# Antibody recognition of a mixed polar and aromatic surface on a DUF6922 protein

A surface that mixes exposed aromatic rings with charges of both signs poses a difficult chemical problem: a binder must cover the nonpolar patches while finding partners for the polar groups that it takes out of water. This site on a DUF6922 domain-containing protein from Bacteroidota is such a surface, formed by loops and neighbouring helices. The binder is an antibody Fv. However plausible they seem, all structures and binding effects described here are computed, and none is measured.

Target sequence: MKANITVNDFSKHLFWDVDLDRFDLQKHKVQLIHKVLEYGKIEDWNLIKACYGMETIKEVCLNLRSLDPVALSFVATLFKIDKKEFRYYRHKQSVQNYWNS

Starting design: VH: QVQLVQSGAEVKKPGASVKVSCKAFGYTFTSHALHWVRQAPGQGLEWVGWIRPSKGETNYAQKFQGRVTMTRDTSISTAYMELSRLRSDDTAVYYCARRDYDDPDKEIWGQGTMVTVSS VL: DIQMTQSPSSVSASVGDRVTIACRASESVPTSLNWYQQRPGKAPQLLIYAAINLASGVPSRFSGSGSGTDFTLTINSLQPEDFATYYCQQMRPPPVTFGGGTKLEIK

Predicted starting complex, target first:
Amino acid sequence: MKANITVNDFSKHLFWDVDLDRFDLQKHKVQLIHKVLEYGKIEDWNLIKACYGMETIKEVCLNLRSLDPVALSFVATLFKIDKKEFRYYRHKQSVQNYWNS
Amino acid sequence: QVQLVQSGAEVKKPGASVKVSCKAFGYTFTSHALHWVRQAPGQGLEWVGWIRPSKGETNYAQKFQGRVTMTRDTSISTAYMELSRLRSDDTAVYYCARRDYDDPDKEIWGQGTMVTVSS
Amino acid sequence: DIQMTQSPSSVSASVGDRVTIACRASESVPTSLNWYQQRPGKAPQLLIYAAINLASGVPSRFSGSGSGTDFTLTINSLQPEDFATYYCQQMRPPPVTFGGGTKLEIK
Repeated sequence: MKANITVNDFSKHLFWDVDLDRFDLQKHKVQLIHKVLEYGKIEDWNLIKACYGMETIKEVCLNLRSLDPVALSFVATLFKIDKKEFRYYRHKQSVQNYWNS
Repeated sequence: QVQLVQSGAEVKKPGASVKVSCKAFGYTFTSHALHWVRQAPGQGLEWVGWIRPSKGETNYAQKFQGRVTMTRDTSISTAYMELSRLRSDDTAVYYCARRDYDDPDKEIWGQGTMVTVSS
Repeated sequence: DIQMTQSPSSVSASVGDRVTIACRASESVPTSLNWYQQRPGKAPQLLIYAAINLASGVPSRFSGSGSGTDFTLTINSLQPEDFATYYCQQMRPPPVTFGGGTKLEIK
């Protein structure tokens, strides 16, 4: 994690429902990456790249429980990963496979 | 064990104010925002606003701006919602609820406080 | 403000049935959609968060789907304890808004 980046550097709309005094960039990296992917501006994306690095972002994205299809398409394309490798996709398939075959 | 316990039912006349309390147990009170939600008899849920107990920061639904005040006393782990200039259509059960940023799959609601506004 | 439109307003079903409840947002809310169950005389209880994730202790017969504007709650193999009113709720962006509710009646 890059030393000089704080939660206050990110767009304020990402945190309207969060106590900033308790928000820790390392502890809450999964939640922050998720917020940025779904609601962030390009500046916020550049900040998480600087904070965590692309490998960490990739690992987090693969293991998210839910992700908007637009954001999923973005990260799948960016990392050149089949959507089927994402946890969200496997969870969605599990639910849909209950439907009649 | 995490719990939110609210004050008892209130009966008020139009034009009065009511102050409902919500006392937190089993967690660090300043660690989570508290939401207030109301439900008129036989009706759906309506968000009133939230408070961050650590600094007292608030956000109110537009409908309640100028009539609602949310406060807290961190020394007794208690949040308050005060609604002024009461009208008959403010008759509702008022709930406080805690969301958990660290455990988003858990959420705790108070038991509700019935506020009746009648002439 | 984002309007949440819930349908149907009520449904009557038998134990063992599959029930589907729809929720539509007036604007996109990516995955920021929760479902609540409210039994008569009780506070609402979180059922599903972030569109698809079961809250702690919720039976697997409940599932959520959707993102953006169109969301669905499904109850597979309906049980007697599922008699309740169900609400969808979005919380991004503020203000938090709820659907009008769906009352589920079980024979």

Numbering is sequential along each chain and follows no antibody convention. At the start, the heavy chain mainly faces the target stretch from F15 to K35, while the light chain covers target E38, Y39 and R65 to P69. Both chains meet at target W16. Each candidate is made from the current lead and compared with it.

## The heavy-chain loops

The first candidate carries heavy-chain Y101F, and predicted affinity rises. In CDR-H3, the tyrosine lies against target V18, F23, H28, Q31 and K35; phenylalanine keeps the first three and trades the others for R22. Elsewhere, light-chain S63 gains a hydrogen bond to target W99. The tyrosine hydroxyl has no evident partner, so removing it may make the ring cheaper to bury. This candidate becomes the current lead.

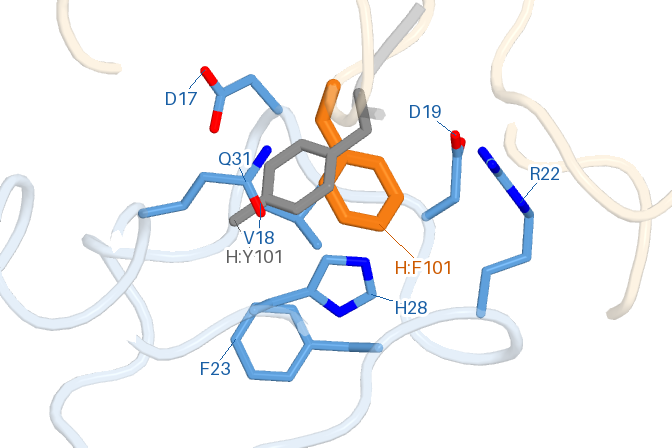
Heavy-chain Y101F, with the old side chain in gray, the new one in orange and target residues including V18, F23 and H28 in blue. Throughout, dashed lines are the polar contacts of just the one model drawn; the text follows the consensus of the predictions, so the two can differ.

With heavy-chain F101H, predicted affinity falls sharply. The complex cannot be modelled reliably, so no new contacts can be described. A smaller, more polar ring is probably a poor substitute for phenylalanine against target V18 and F23.

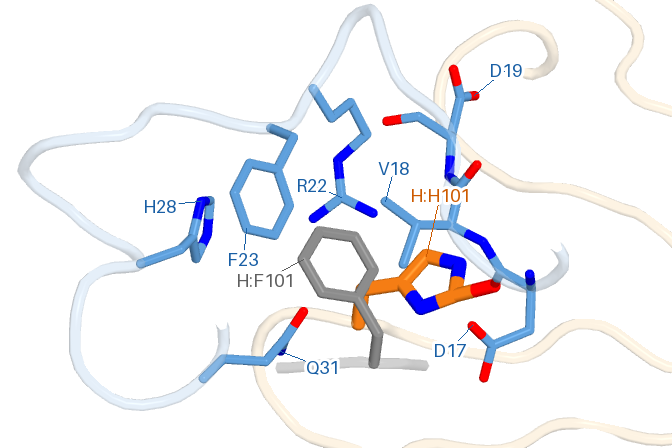
Heavy-chain F101H beside target V18, R22, F23 and H28.

Heavy-chain H35V, in CDR-H1, ranks lower than the current lead. Histidine rests against target W16, whereas valine makes no lasting contact with the target, presumably because it is too short. A hydrogen bond gained between light-chain N53 and target R65 does not compensate.

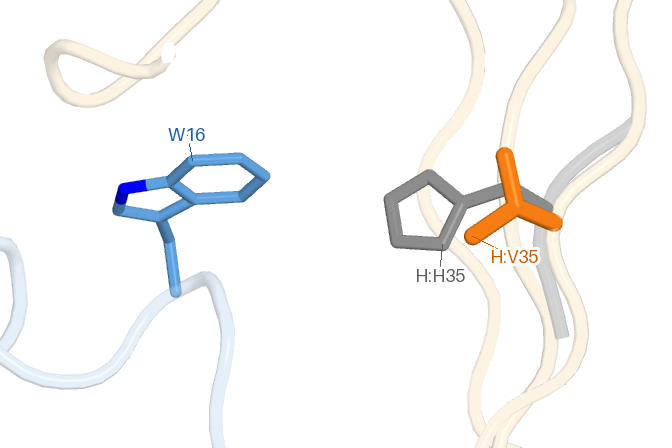
Heavy-chain H35V beside target W16.

Predicted affinity is also lower with heavy-chain H35P. The contact with target W16 again disappears, and proline may additionally strain the backbone. Together, the two replacements suggest that the histidine helps to seat this tryptophan.

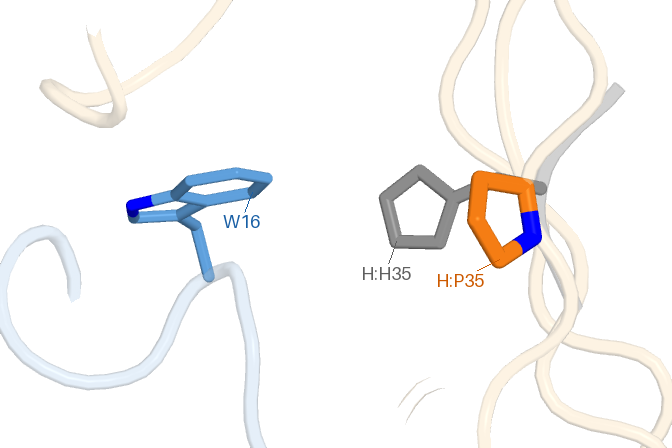
Heavy-chain H35P with target W16.

The next candidate combines heavy-chain R52N+D100N+F101V and ranks far lower. In the current lead, heavy-chain R52 of CDR-H2 hydrogen-bonds to the backbone of target F15, W16 and V18, while heavy-chain D100 has no stable partner. The edits remove both that arginine and the CDR-H3 ring, but no dependable binding geometry emerges, and the loss cannot be assigned to one edit.

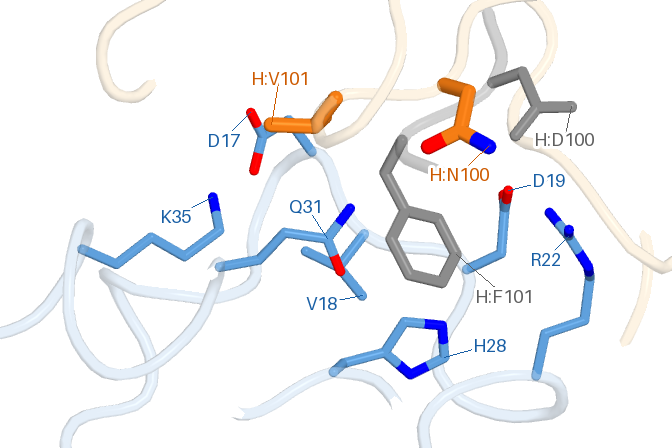
Heavy-chain D100N+F101V laid onto the earlier design's pose, near target V18, R22 and H28.

Heavy-chain R52F leaves predicted affinity about the same. The arginine's hydrogen bonds to the target backbone give way to packing against target V18 and D19. One kind of contact may offset the other, which suggests that those bonds are replaceable. The edit is not kept.

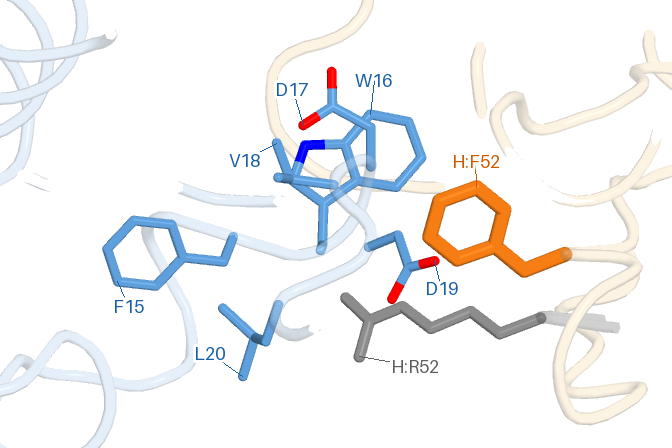
Heavy-chain R52F along the target segment from F15 to L20.

For heavy-chain A33G+F101Y+D102E, predicted affinity falls. Position 33 has no persistent target contact before or after. The restored tyrosine keeps target V18, F23 and H28, and the glutamate pairs with target K27, but neither retains its predecessor's contact with target R22. Heavy-chain R52 also loses its bond to target F15, and light-chain S63 leaves target W99. This comparison alone cannot separate the three edits.

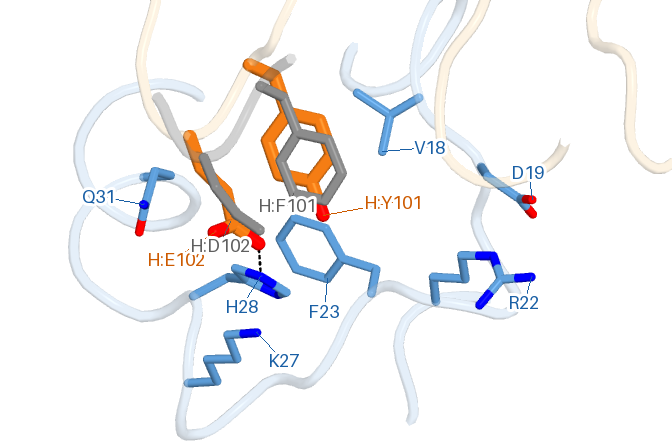
Heavy-chain F101Y+D102E near target V18, R22, K27 and H28.

On its own, heavy-chain D102E ranks higher. Like the aspartate, glutamate forms salt bridges with target R22 and K27 and a hydrogen bond to H28, and it now also lies against H28. Its extra methylene plausibly adds packing while preserving the charge pairs, although light-chain S63 again loses target W99. The previous loss therefore probably involves the accompanying edits. D102E joins Y101F in the current lead.

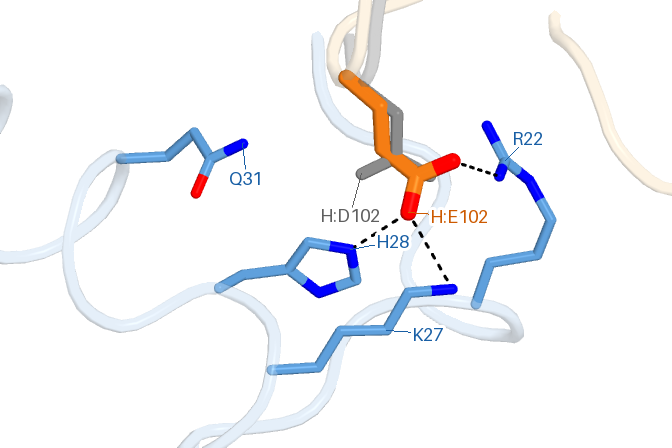
Heavy-chain D102E with target R22, K27, H28 and Q31.

## CDR-L3 and the neighbouring CDR-H3

Light-chain M91E gives a lower predicted affinity. This CDR-L3 methionine touches target W16 and hydrogen-bonds to it through the backbone. Glutamate keeps the packing but loses the bond, and brings a negative charge close to target D17. Repulsion is a likely cost, and new contacts from light-chain P93 to target H13 and W16 do not make up for it.

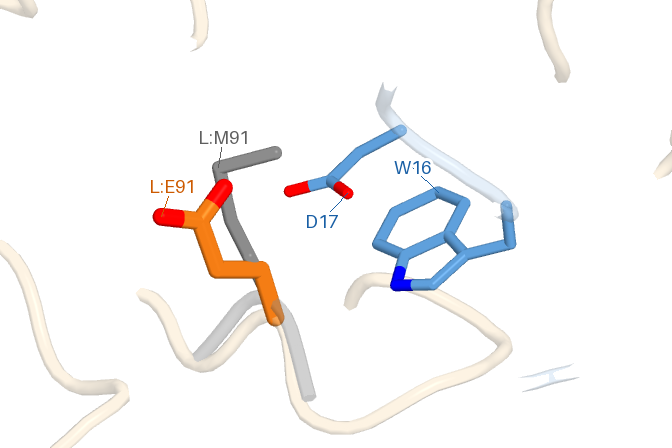
Light-chain M91E beside target W16 and D17.

When heavy-chain S31D+F101L is combined with light-chain M91V, predicted affinity falls steeply. In the current lead, the serine engages target R22, the phenylalanine the patch around target V18 and F23, and the methionine target W16. The candidate has no trustworthy placement on the target. Loss of the ring would fit earlier results, but its share is not isolated.

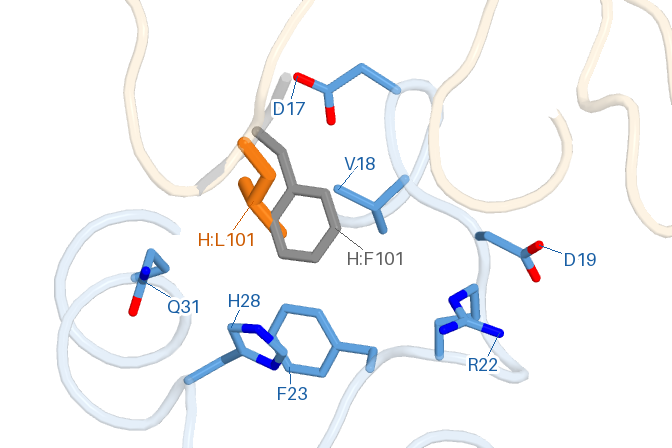
Heavy-chain F101L near target V18, F23 and H28.

Heavy-chain F101I alone ranks far lower. Phenylalanine spans target V18, D19, R22, F23 and H28, of which isoleucine reaches only V18, and nearby CDR-H1 contacts with target D19 and R22 are lost too. Since isoleucine is also hydrophobic, the patch appears to need the breadth and flatness of an aromatic ring.

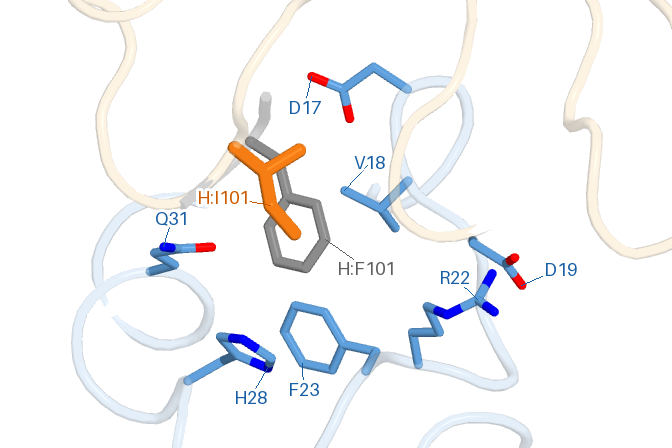
Heavy-chain F101I with target V18, D19, R22, F23 and H28.

Predicted affinity falls with heavy-chain D100K. In the current lead, this aspartate now forms a salt bridge with target R22, whereas lysine finds no steady partner. CDR-H1 loses hydrogen bonds to target D19 and R22, although CDR-H2 gains contacts with target D19 and D21. A positive charge probably suits the neighbourhood of the arginine poorly.

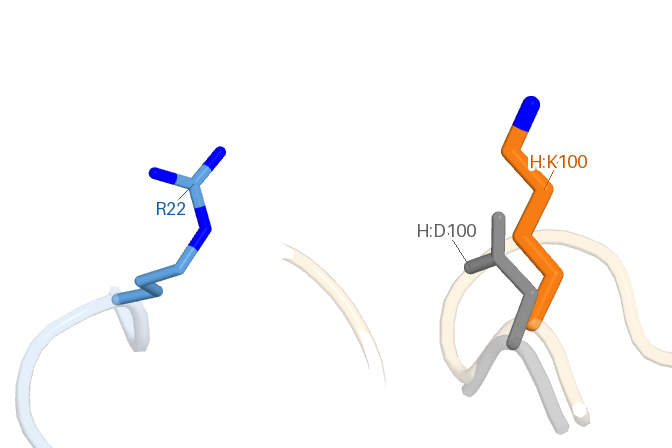
Heavy-chain D100K beside target R22.

## The light-chain surface and CDR-H2

The candidate with light-chain T31M ranks lower. In CDR-L1, threonine hydrogen-bonds to target E38 and fits against E38, S66 and L67. Methionine extends to target D68 and Y88 but gives up the hydrogen bond, and heavy-chain H32 and D100 lose their bonds to target R22. Longer reach seems a poor exchange for a small hydroxyl beside the carboxylate.

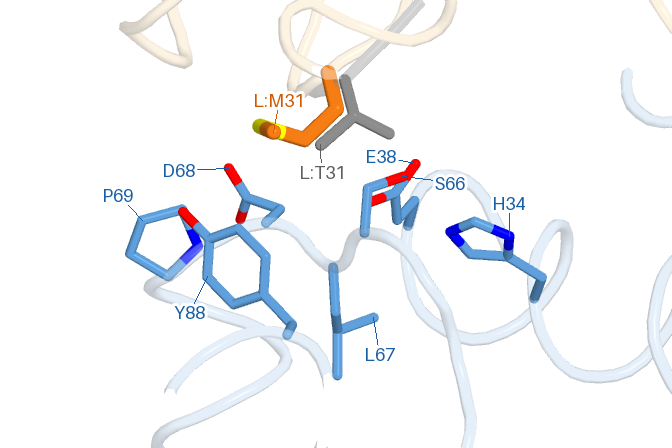
Light-chain T31M among target E38, L67, D68 and Y88.

With heavy-chain S31Y and light-chain T31V+Y49V, predicted affinity is much lower. The new heavy-chain tyrosine still touches target R22 but lacks the serine's backbone hydrogen bond. Light-chain V31 only grazes target E38 and its neighbours, and light-chain V49, in the framework, loses the bond to target R65. Each edit removes a hydrogen bond, so all three may contribute.

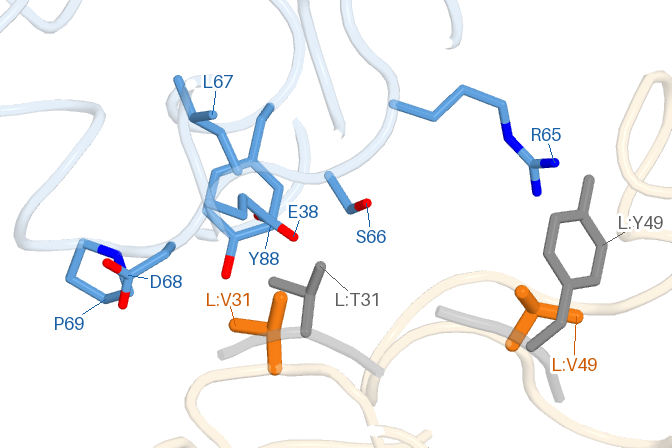
Light-chain T31V+Y49V near target E38, R65, S66 and L67.

Light-chain P94V, in CDR-L3, lowers predicted affinity. Both side chains rest on target W16, so the local contacts do not explain the result. Proline may help to hold the loop in shape; the salt bridge from heavy-chain D100 to target R22 also disappears.

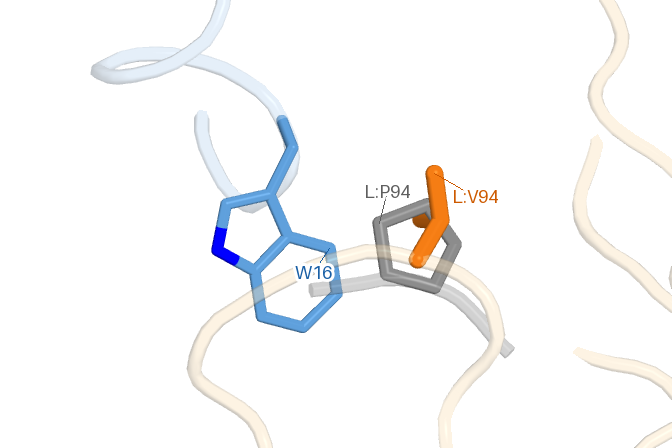
Light-chain P94V beside target W16.

Heavy-chain R52N+S54R together with light-chain P93G ranks higher. Heavy-chain N52 exchanges the arginine's bonds to the target backbone for a hydrogen bond to target D19. Where serine hydrogen-bonds to target D21, heavy-chain R54 forms salt bridges with both D19 and D21, despite approaching the like charge of target R22. Heavy-chain K55 also pairs with target D21, while heavy-chain S31 and H32 release target R22. Light-chain position 93 only brushes target W16 in either form. Better charge pairing is a plausible explanation, though no single edit can take the credit. All three pass into the current lead.

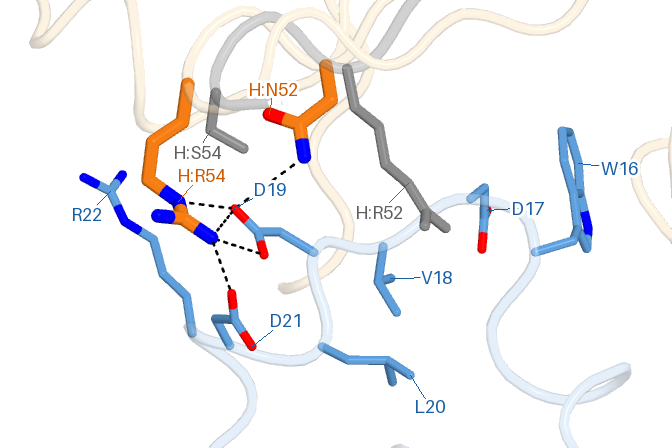
Heavy-chain R52N+S54R with target D19, D21 and R22.

With light-chain V29W, predicted affinity falls a long way. The valine's backbone hydrogen-bonds to target Y39, whereas tryptophan holds no consistent target contact. Light-chain T31 also loses packing against target E38 and L67, and light-chain I52 against target S66. The bulky ring may displace CDR-L1.

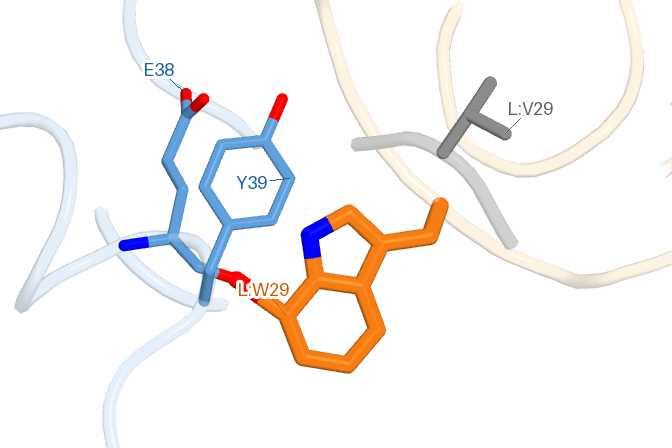
Light-chain V29W beside target E38 and Y39.

Light-chain T31R+I52Q+N53Q ranks far lower. Arginine replaces threonine's hydrogen bond to target E38 with a salt bridge and adds hydrogen bonds to target H34, Y39 and S66. In CDR-L2, however, Q52 gives up the isoleucine's packing against target S66 and Y88, while position 53 remains marginal. Light-chain P30 loses target E38, and light-chain Y49 loses target R65. These losses may outweigh the new polar contacts, but the responsible edit is unresolved.

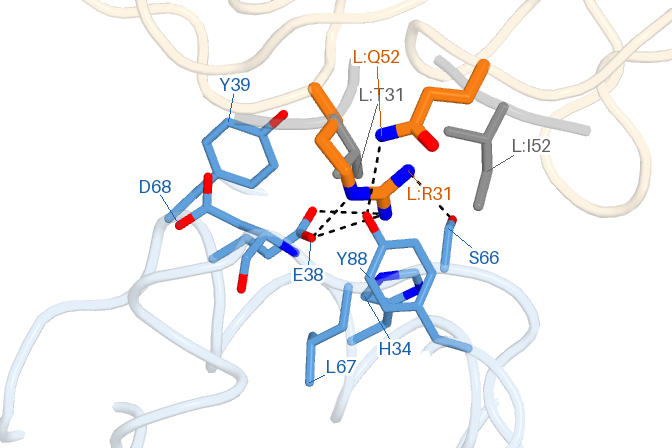
Light-chain T31R+I52Q among target H34, E38, S66 and Y88.

## The interface as a whole

The best design carries heavy-chain R52N+S54R+Y101F+D102E and light-chain P93G. Its predicted affinity is far higher than that of the starting design, and its interface is modelled with confidence.

Final design: VH: QVQLVQSGAEVKKPGASVKVSCKAFGYTFTSHALHWVRQAPGQGLEWVGWINPRKGETNYAQKFQGRVTMTRDTSISTAYMELSRLRSDDTAVYYCARRDFEDPDKEIWGQGTMVTVSS VL: DIQMTQSPSSVSASVGDRVTIACRASESVPTSLNWYQQRPGKAPQLLIYAAINLASGVPSRFSGSGSGTDFTLTINSLQPEDFATYYCQQMRGPPVTFGGGTKLEIK

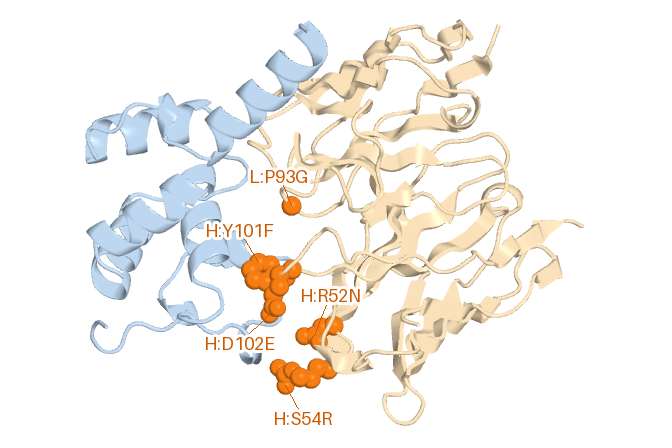
The whole final complex, with the target in pale blue, the binder in pale orange and side chains that differ from the start as orange spheres.

The predictions favor, most clearly, a nonpolar aromatic ring at heavy-chain 101 against target V18, F23 and H28. Beside it they favor glutamate at heavy-chain 102, reaching target K27 and H28. Target D19 and D21 appear well matched by heavy-chain N52, R54 and K55, although that support comes from a combined change. Target W16 is best surrounded by heavy-chain H35 and light-chain M91 and P94, among the variants tried. Near target E38 and Y39, the preference is for compact residues: valine at light-chain 29 and hydrogen-bonding threonine at light-chain 31. Light-chain Y49 and I52 also seem worth retaining, though neither is tested alone.

The predictions argue against histidine or aliphatic side chains at heavy-chain 101, lysine at heavy-chain 100, an acid at light-chain 91 near target D17, and added bulk at light-chain 29 or 31. They also caution against gaining polar contacts at the expense of established packing.